User: What is the target, and where does the binder sit? I have these sequences.

Target: MDIQKLMEQARQMQDNLGKIEEELNATEYEGKAGGNGVKVVVNGRNEVQSVEIADDLMSVDNKEMLQDLILIAVNEAVEKAFQDRESKLGSATSGLNLSGM

Starting minibinder, 83 residues: STRLERRARRFARQLERLHPKFFALLRENPRVAREDPAATPEQRRELTALVRLNTETIIRRAGVHPLVARVVRAMAERILAGQ

Predicted complex (target, then binder):
């Protein structure tokens, strides 16, 4: 393989990784706990986009339960984001057709 | 080795299994840089820079602990050096 082919392959790989980055940045992942009690949304960079809490949980009596539900919802959203990142990254590089290799 | 070092090695093996074309590119770089008579010093530097950019992008996208990232970079640099 000559150096020009390798350079084109490296450029192609960077382009494919960039497309996956755009896709991940645009994707949101939802975690829920307590039925409709708590909903958390993160994006592919694990930045929290929203937190929704049902009105009937907004009591001092529910503090510990609410804390647990938030933890569960966040962990679910982050786990979905991780699984999708792993899948998309694997798809971009395992099925990559680097012509001339 | 530590638990974190074990995680780093597991991740590196997983990368190699999941990204065979990337690792082939890493391994071919030092051979072509030495052996292609048409390769200029500028092209060799450009290829190395591009492959390093690929490495950094993959590490960043994997979202791994900084220590794991360091192990993966060290592995990639050894391969680029022909080791």
């Amino acid at each position: 393989m000559d150096i020009q082919k390798l350079m084109e392959q490296a450029r192609q790989m960077q382009d494919n990784l960039g497309k996956i980055e755009e896709e991940l940045n645009a994707t949101e992942y939802e975690g829920k706990a307590g039925g409709n009690g708590v909903k958390v949304v993160v994006n592919g960079r694990n930045e929290v986009q929203s937190v929704e809490i049902a009105d009937d949980l907004m009591s001092v009596d529910n503090k510990e339960m609410l804390q647990d539900l938030i933890l569960i919802a966040v962990n679910e959203a982050v786990e979905k984001a991780f699984q999708d990142r792993e899948s998309k990254l694997g798809s971009a590089t395992s099925g990559l057709n680097l012509s001339g290799m | 080795s530590t638990r974190l070092e074990r995680r780093a090695r597991r991740f590196a093996r997983q990368l190699e299994r999941l990204h065979p074309k990337f690792f082939a590119l890493l391994r071919e770089n030092p051979r072509v840089a030495r052996e292609d008579p048409a390769a200029t010093p500028e092209q060799r530097r450009e290829l190395t820079a591009l492959v390093r950019l690929n490495t950094e992008t993959i590490i960043r996208r994997a979202g791994v602990h900084p220590l794991v990232a360091r192990v993966v970079r060290a592995m990639a640099e050894r391969i680029l050096a022909g080791q």

Advisor: The target is the nucleoid-associated protein HMPREF9430_00431 from Erysipelotrichaceae. The binder lays its second and third helices and nearby loops along the target's N-terminal helix, from about I3 to E21, and also meets a C-terminal stretch around target L89 and T93. Every structure and binding outcome here comes from computation, not experiment. Each round makes one replacement in the template, the best design so far.

User: Does I to F at position 58 weaken binding?

Advisor: Yes, it is predicted to. Binder I58, in the third helix, rests against target L17. The variant cannot be placed reliably on the target, so a poor fit for the larger ring is only a guess. The template stays.

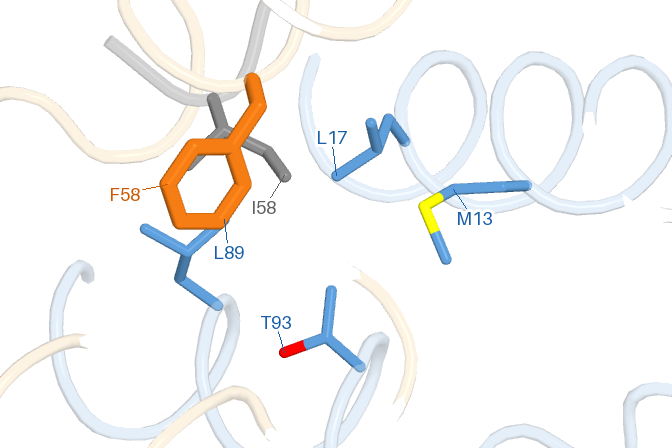
I to F at position 58, overlaid on the earlier pose, with the old side chain gray, the new one orange and target M13, L17, L89 and T93 blue. Throughout, dashed lines are the polar contacts of just the one model drawn; some don't hold up in repeat predictions, and the text doesn't count them.

User: Does E to P at position 28 improve recognition of the target?

Advisor: No, predicted recognition worsens. Binder E28 lies against target L6, whereas the variant has no trustworthy docked position. Proline lacks the backbone NH that a helix needs and may distort the second helix. E28 stays.

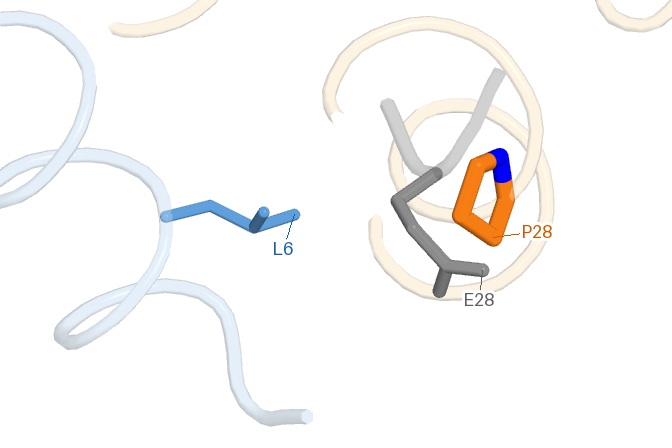
E to P at position 28, overlaid on the earlier pose, with target L6.

User: Does F to R at position 11 make the binder stick better?

Advisor: Yes, modelled binding improves. Binder F11, in the first helix, has no consistent target contact, while arginine forms a salt bridge with target E86. Its length and positive charge probably let it reach an acid that phenylalanine cannot use. This becomes the template.

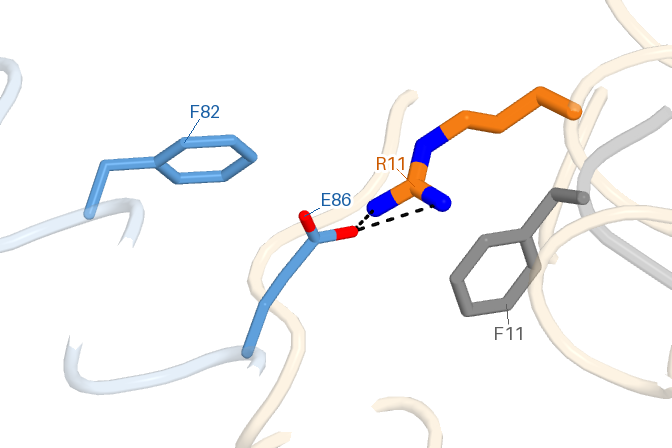
F to R at position 11, with target F82 and E86.

User: Should R to V at position 61 be avoided?

Advisor: No, it greatly boosts predicted binding. Binder R61 touches target E21 and L89 and forms a salt bridge with that glutamate. Valine still touches both, and neighboring binder R60 takes over the bridge. A compact nonpolar side chain may fit better beside L89 while the charge pairing survives. V61 joins the template.

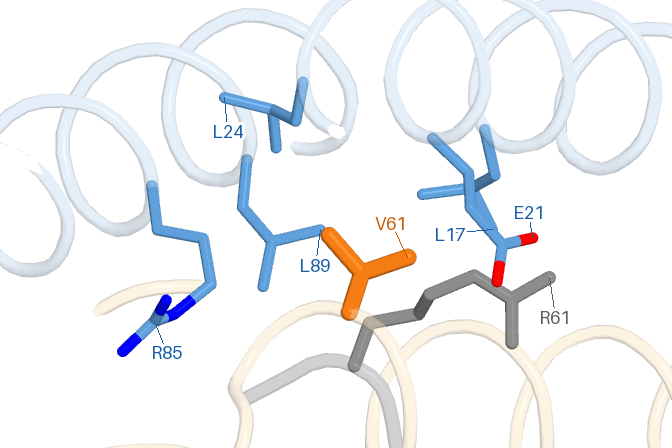
R to V at position 61, with target L17, E21, L24, R85 and L89.

User: R to V at position 44: keep or toss, binding-wise?

Advisor: Either, as computed binding is about the same. Both side chains only graze target I3 from the third helix, which suggests that little depends on them. The template retains R44.

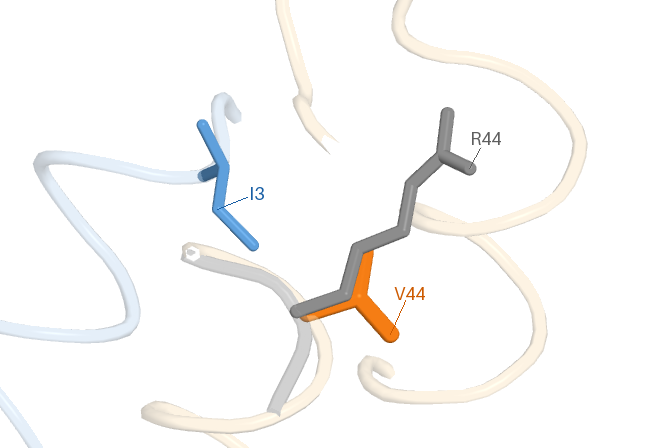
R to V at position 44, with target I3.

User: Does A to F at position 24 strengthen the binder's hold?

Advisor: No, predicted binding stays roughly level. Binder A24 has no regular partner, while the ring reaches target M1, L98 and M101. These lie in loops near the chain ends, whose likely mobility may make the added contact worth little. A24 stays.

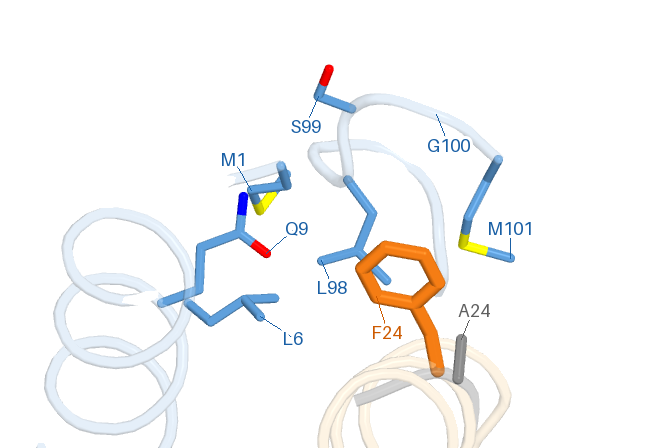
A to F at position 24, with target residues including M1, L6, Q9, L98 and M101.

User: Does A to L at position 39 weaken binding?

Advisor: Yes, the predicted loss is large. Either residue touches target I3 from a binder loop, but with leucine, binder D36 loses its contact with target D2 and its hydrogen bond to the I3 backbone. The extra bulk probably pushes the loop out of place. A39 stays.

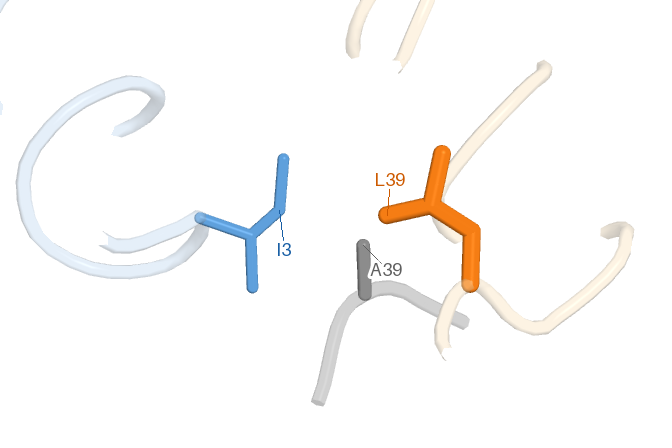
A to L at position 39, with target I3.

User: Does L to Q at position 53 confer better recognition?

Advisor: No, modelled recognition is essentially unaffected. Binder L53 leans on target Q14, and glutamine hydrogen-bonds to it instead. Binder N54 and T57 lose their hydrogen bonds to that side chain, though N54 gains other contacts, so the changes may cancel. L53 stays.

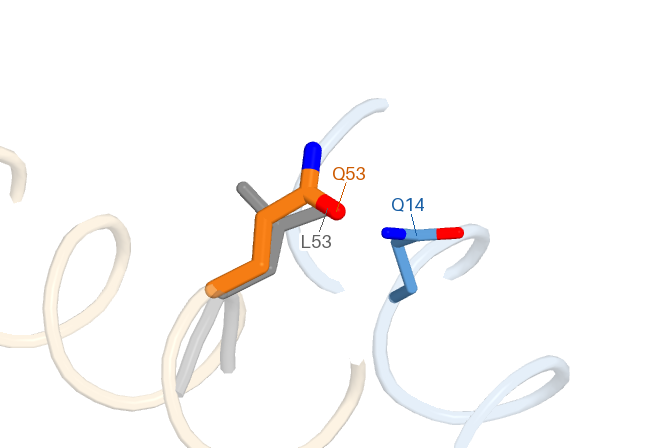
L to Q at position 53, with target Q14.

User: Does K to F at position 21 help the binder stick?

Advisor: No, it makes predicted binding worse. Binder K21, in the second helix, runs along target T93, S94 and L96. Phenylalanine keeps T93 but trades the other two for target M13, and binder E28 and V32 lose contact with target L6 and I3, respectively. The ring may shift the helix. K21 stays.

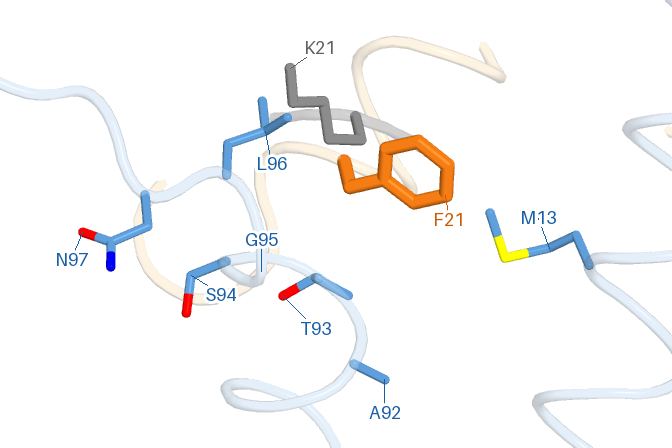
K to F at position 21, with target M13 and the stretch from A92 to N97.

User: Should D to I at position 36 be avoided?

Advisor: Yes, computed binding drops sharply. Binder D36 touches target D2 and hydrogen-bonds to the backbone of target I3. Aspartate suits the start of a helix, where backbone NH groups need acceptors. Isoleucine offers no side-chain acceptor and makes no lasting contact, and binder V32 and L47 also let go of I3, suggesting a lost anchor. D36 stays.

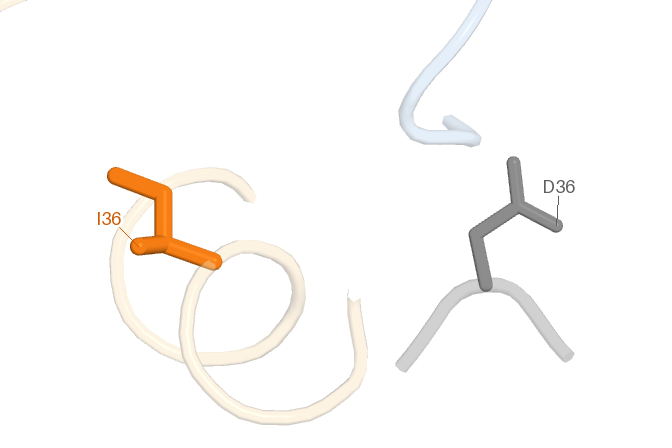
D to I at position 36, with the old binder overlaid on the new pose and no target residue close enough to draw.

User: N to L at position 29: keep or toss?

Advisor: Keep, because predicted binding improves. Binder N29 has no stable target contact, and leucine only brushes target L6. Elsewhere, binder K21 gains a hydrogen bond to the target S94 backbone, while binder L25 and E28 reach target L96 and M101, respectively. The benefit may be indirect, through a better seated second helix. L29 enters the template.

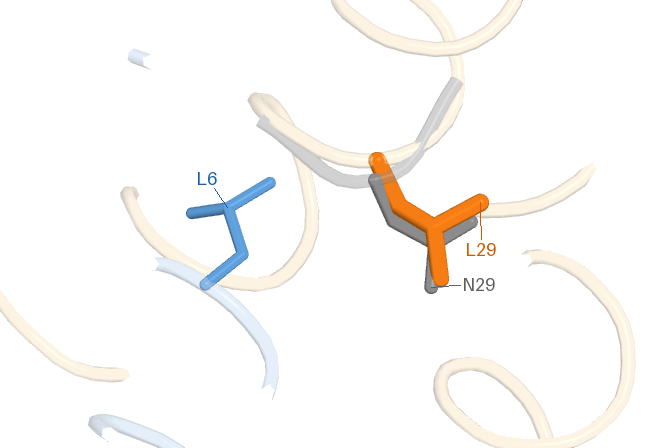
N to L at position 29, with target L6.

User: On this template, does I to F at position 58 strengthen the hold?

Advisor: No, expected binding stays about where it is. Binder I58 now touches target L17 and L89, and phenylalanine keeps only L89. Binder L29 and L50 gain contact with target M7, while binder D36 and A39 lose target I3. The same replacement hurts in the starting design, so its cost seems to depend on its surroundings. I58 stays.

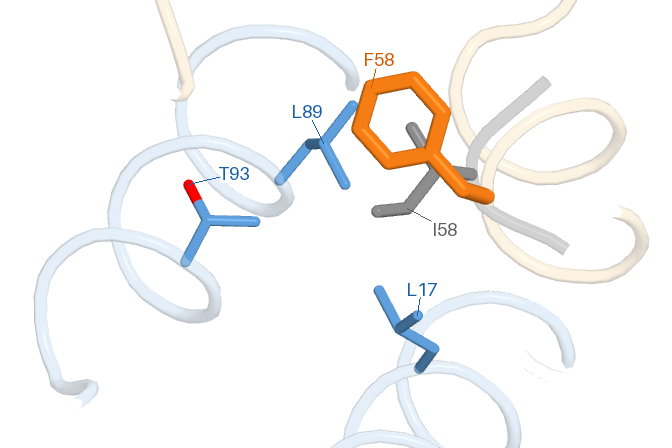
I to F at position 58, with target L17, L89 and T93.

User: Does A to E at position 62 weaken binding?

Advisor: Yes, according to the prediction. Binder A62 hydrogen-bonds through its backbone to target R85. Glutamate touches target L89, but the bond is gone and a negative charge sits close to target E86. Repulsion is a plausible cause. A62 stays.

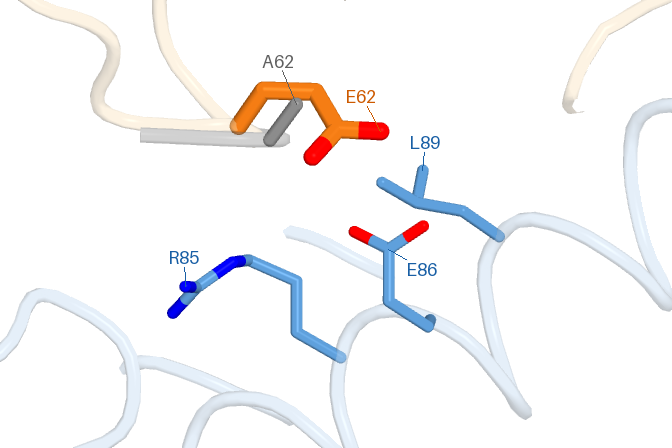
A to E at position 62, with target R85, E86 and L89.

User: Does E to D at position 46 improve recognition?

Advisor: No, computed recognition hardly changes. Binder E46 rests on target M7, which the shorter aspartate only just reaches. That contact appears to contribute little. The template retains E46.

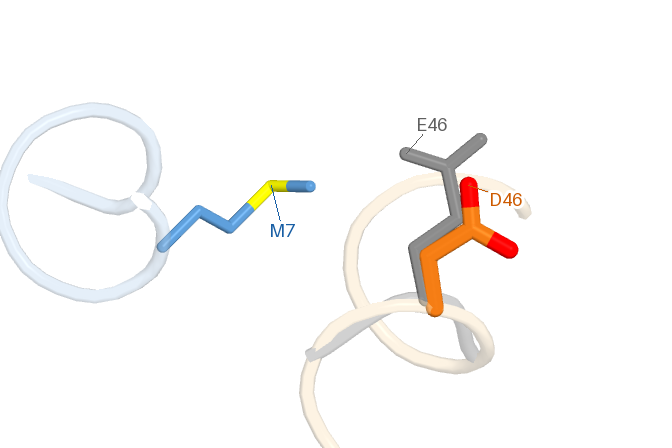
E to D at position 46, with target M7.

User: Does K to E at position 21 make the binder stick better?

Advisor: No, predicted binding is much the same. Binder K21 lies along target S94 and L96 and hydrogen-bonds to their backbones. Glutamate lies along the same pair and bonds to the backbones of target G95 and L96. An exposed backbone offers both donors and acceptors, which may explain why either charge works. K21 stays.

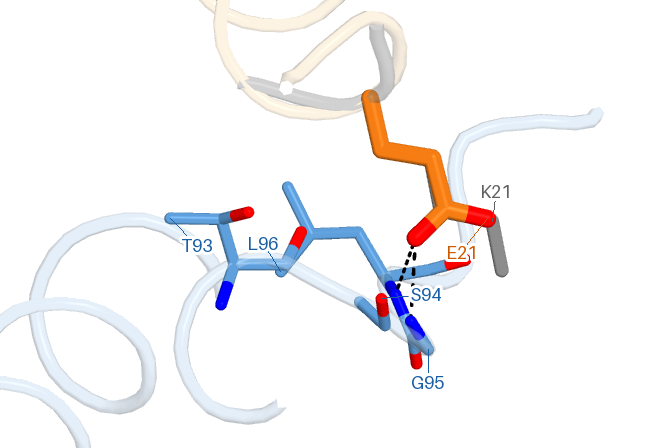
K to E at position 21, with target T93, S94, G95 and L96.

User: Should H to N at position 19 be avoided?

Advisor: Yes, modelled binding drops. From a binder loop, both residues touch target L89 and T93 and hydrogen-bond to T93, so the contacts do not explain the loss. H19 stays.

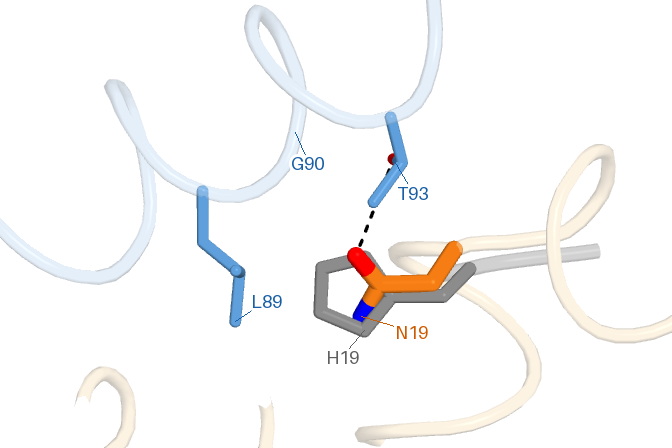
H to N at position 19, with target L89, G90 and T93.

User: N to M at position 54: keep or toss?

Advisor: Toss, as predicted binding worsens. Binder N54, in the third helix, touches target M13 and hydrogen-bonds to target Q14 and the backbone of target A10. Methionine merely rests against A10. Nonpolar contact apparently cannot replace an amide that both donates and accepts hydrogen bonds. N54 stays.

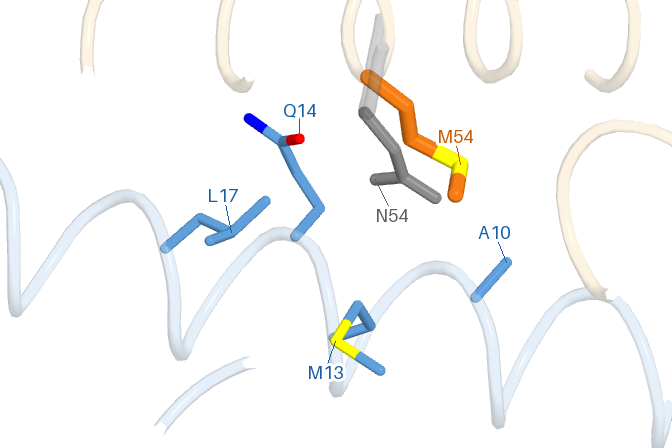
N to M at position 54, with target A10, M13, Q14 and L17.

User: Does K to Q at position 21 strengthen the hold?

Advisor: No, expected binding is about equal. Glutamine keeps lysine's contacts with target S94 and L96 and its bond to the L96 backbone, loses the S94 bond and adds contact with target L98. This fits a position that accepts long polar side chains regardless of charge. K21 stays.

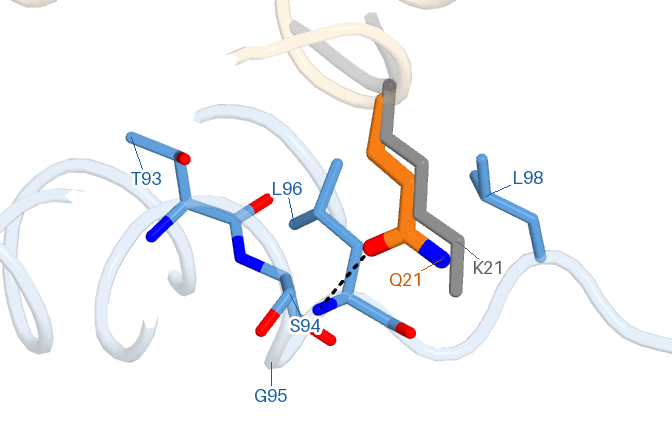
K to Q at position 21, with target T93, S94, G95, L96 and L98.

User: Does N to D at position 54 weaken binding?

Advisor: Yes, predicted binding falls steeply. The hydrogen bonds of binder N54 disappear, and aspartate only skims target A10, M13 and Q14. Binder D36 and A39 also release target I3. Although similar in shape to asparagine, aspartate cannot donate to the A10 carbonyl, and burying its charge probably adds a penalty that methionine avoids. N54 stays.

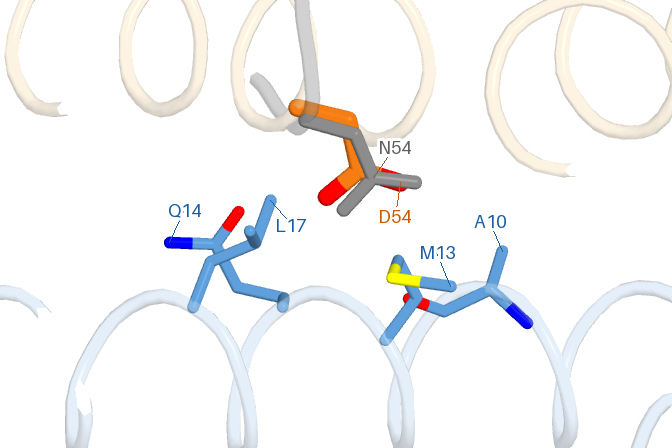
N to D at position 54, with target A10, M13, Q14 and L17.

User: Which design comes out best?

Advisor: The one combining F to R at position 11, R to V at position 61 and N to L at position 29. It is predicted to bind far better than the start, and its interface is modelled with confidence.

Final sequence: STRLERRARRRARQLERLHPKFFALLRELPRVAREDPAATPEQRRELTALVRLNTETIIRVAGVHPLVARVVRAMAERILAGQ

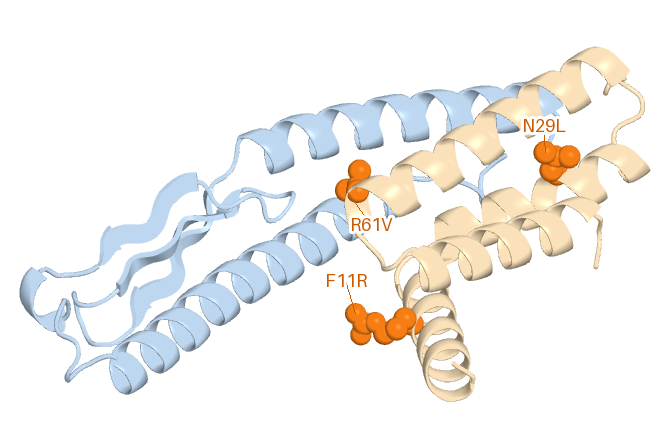
The whole final complex, with the target pale blue, the binder pale orange and the side chains that differ from the start as orange spheres.

User: What does this target want from a binder?

Advisor: The predictions favor two polar anchors on the target's N-terminal helix: binder D36 accepting a backbone hydrogen bond at its start, and the neutral amide of binder N54 at target A10 and Q14. Between them, binder V32, L47 and L50 cover target I3, L6, M7 and A10, though no round tests those positions. Nearby, a small alanine at binder position 39 and leucine at 29 are preferred.

Toward the target's C-terminal stretch, they favor binder H19 at target T93, arginine at binder position 11 facing target E86, and a compact binder V61 beside target L89, with binder R60 pairing with target E21. Binder position 21 suits a long polar side chain, and isoleucine is the safer choice at 58. The replacements tried at binder positions 24, 44, 46 and 53 make little difference.

The predictions argue against proline at binder position 28, phenylalanine at 21, asparagine at 19, methionine at 54 and glutamate at 62, and most strongly against leucine's bulk at 39, a nonpolar isoleucine at 36 and aspartate's charge at 54.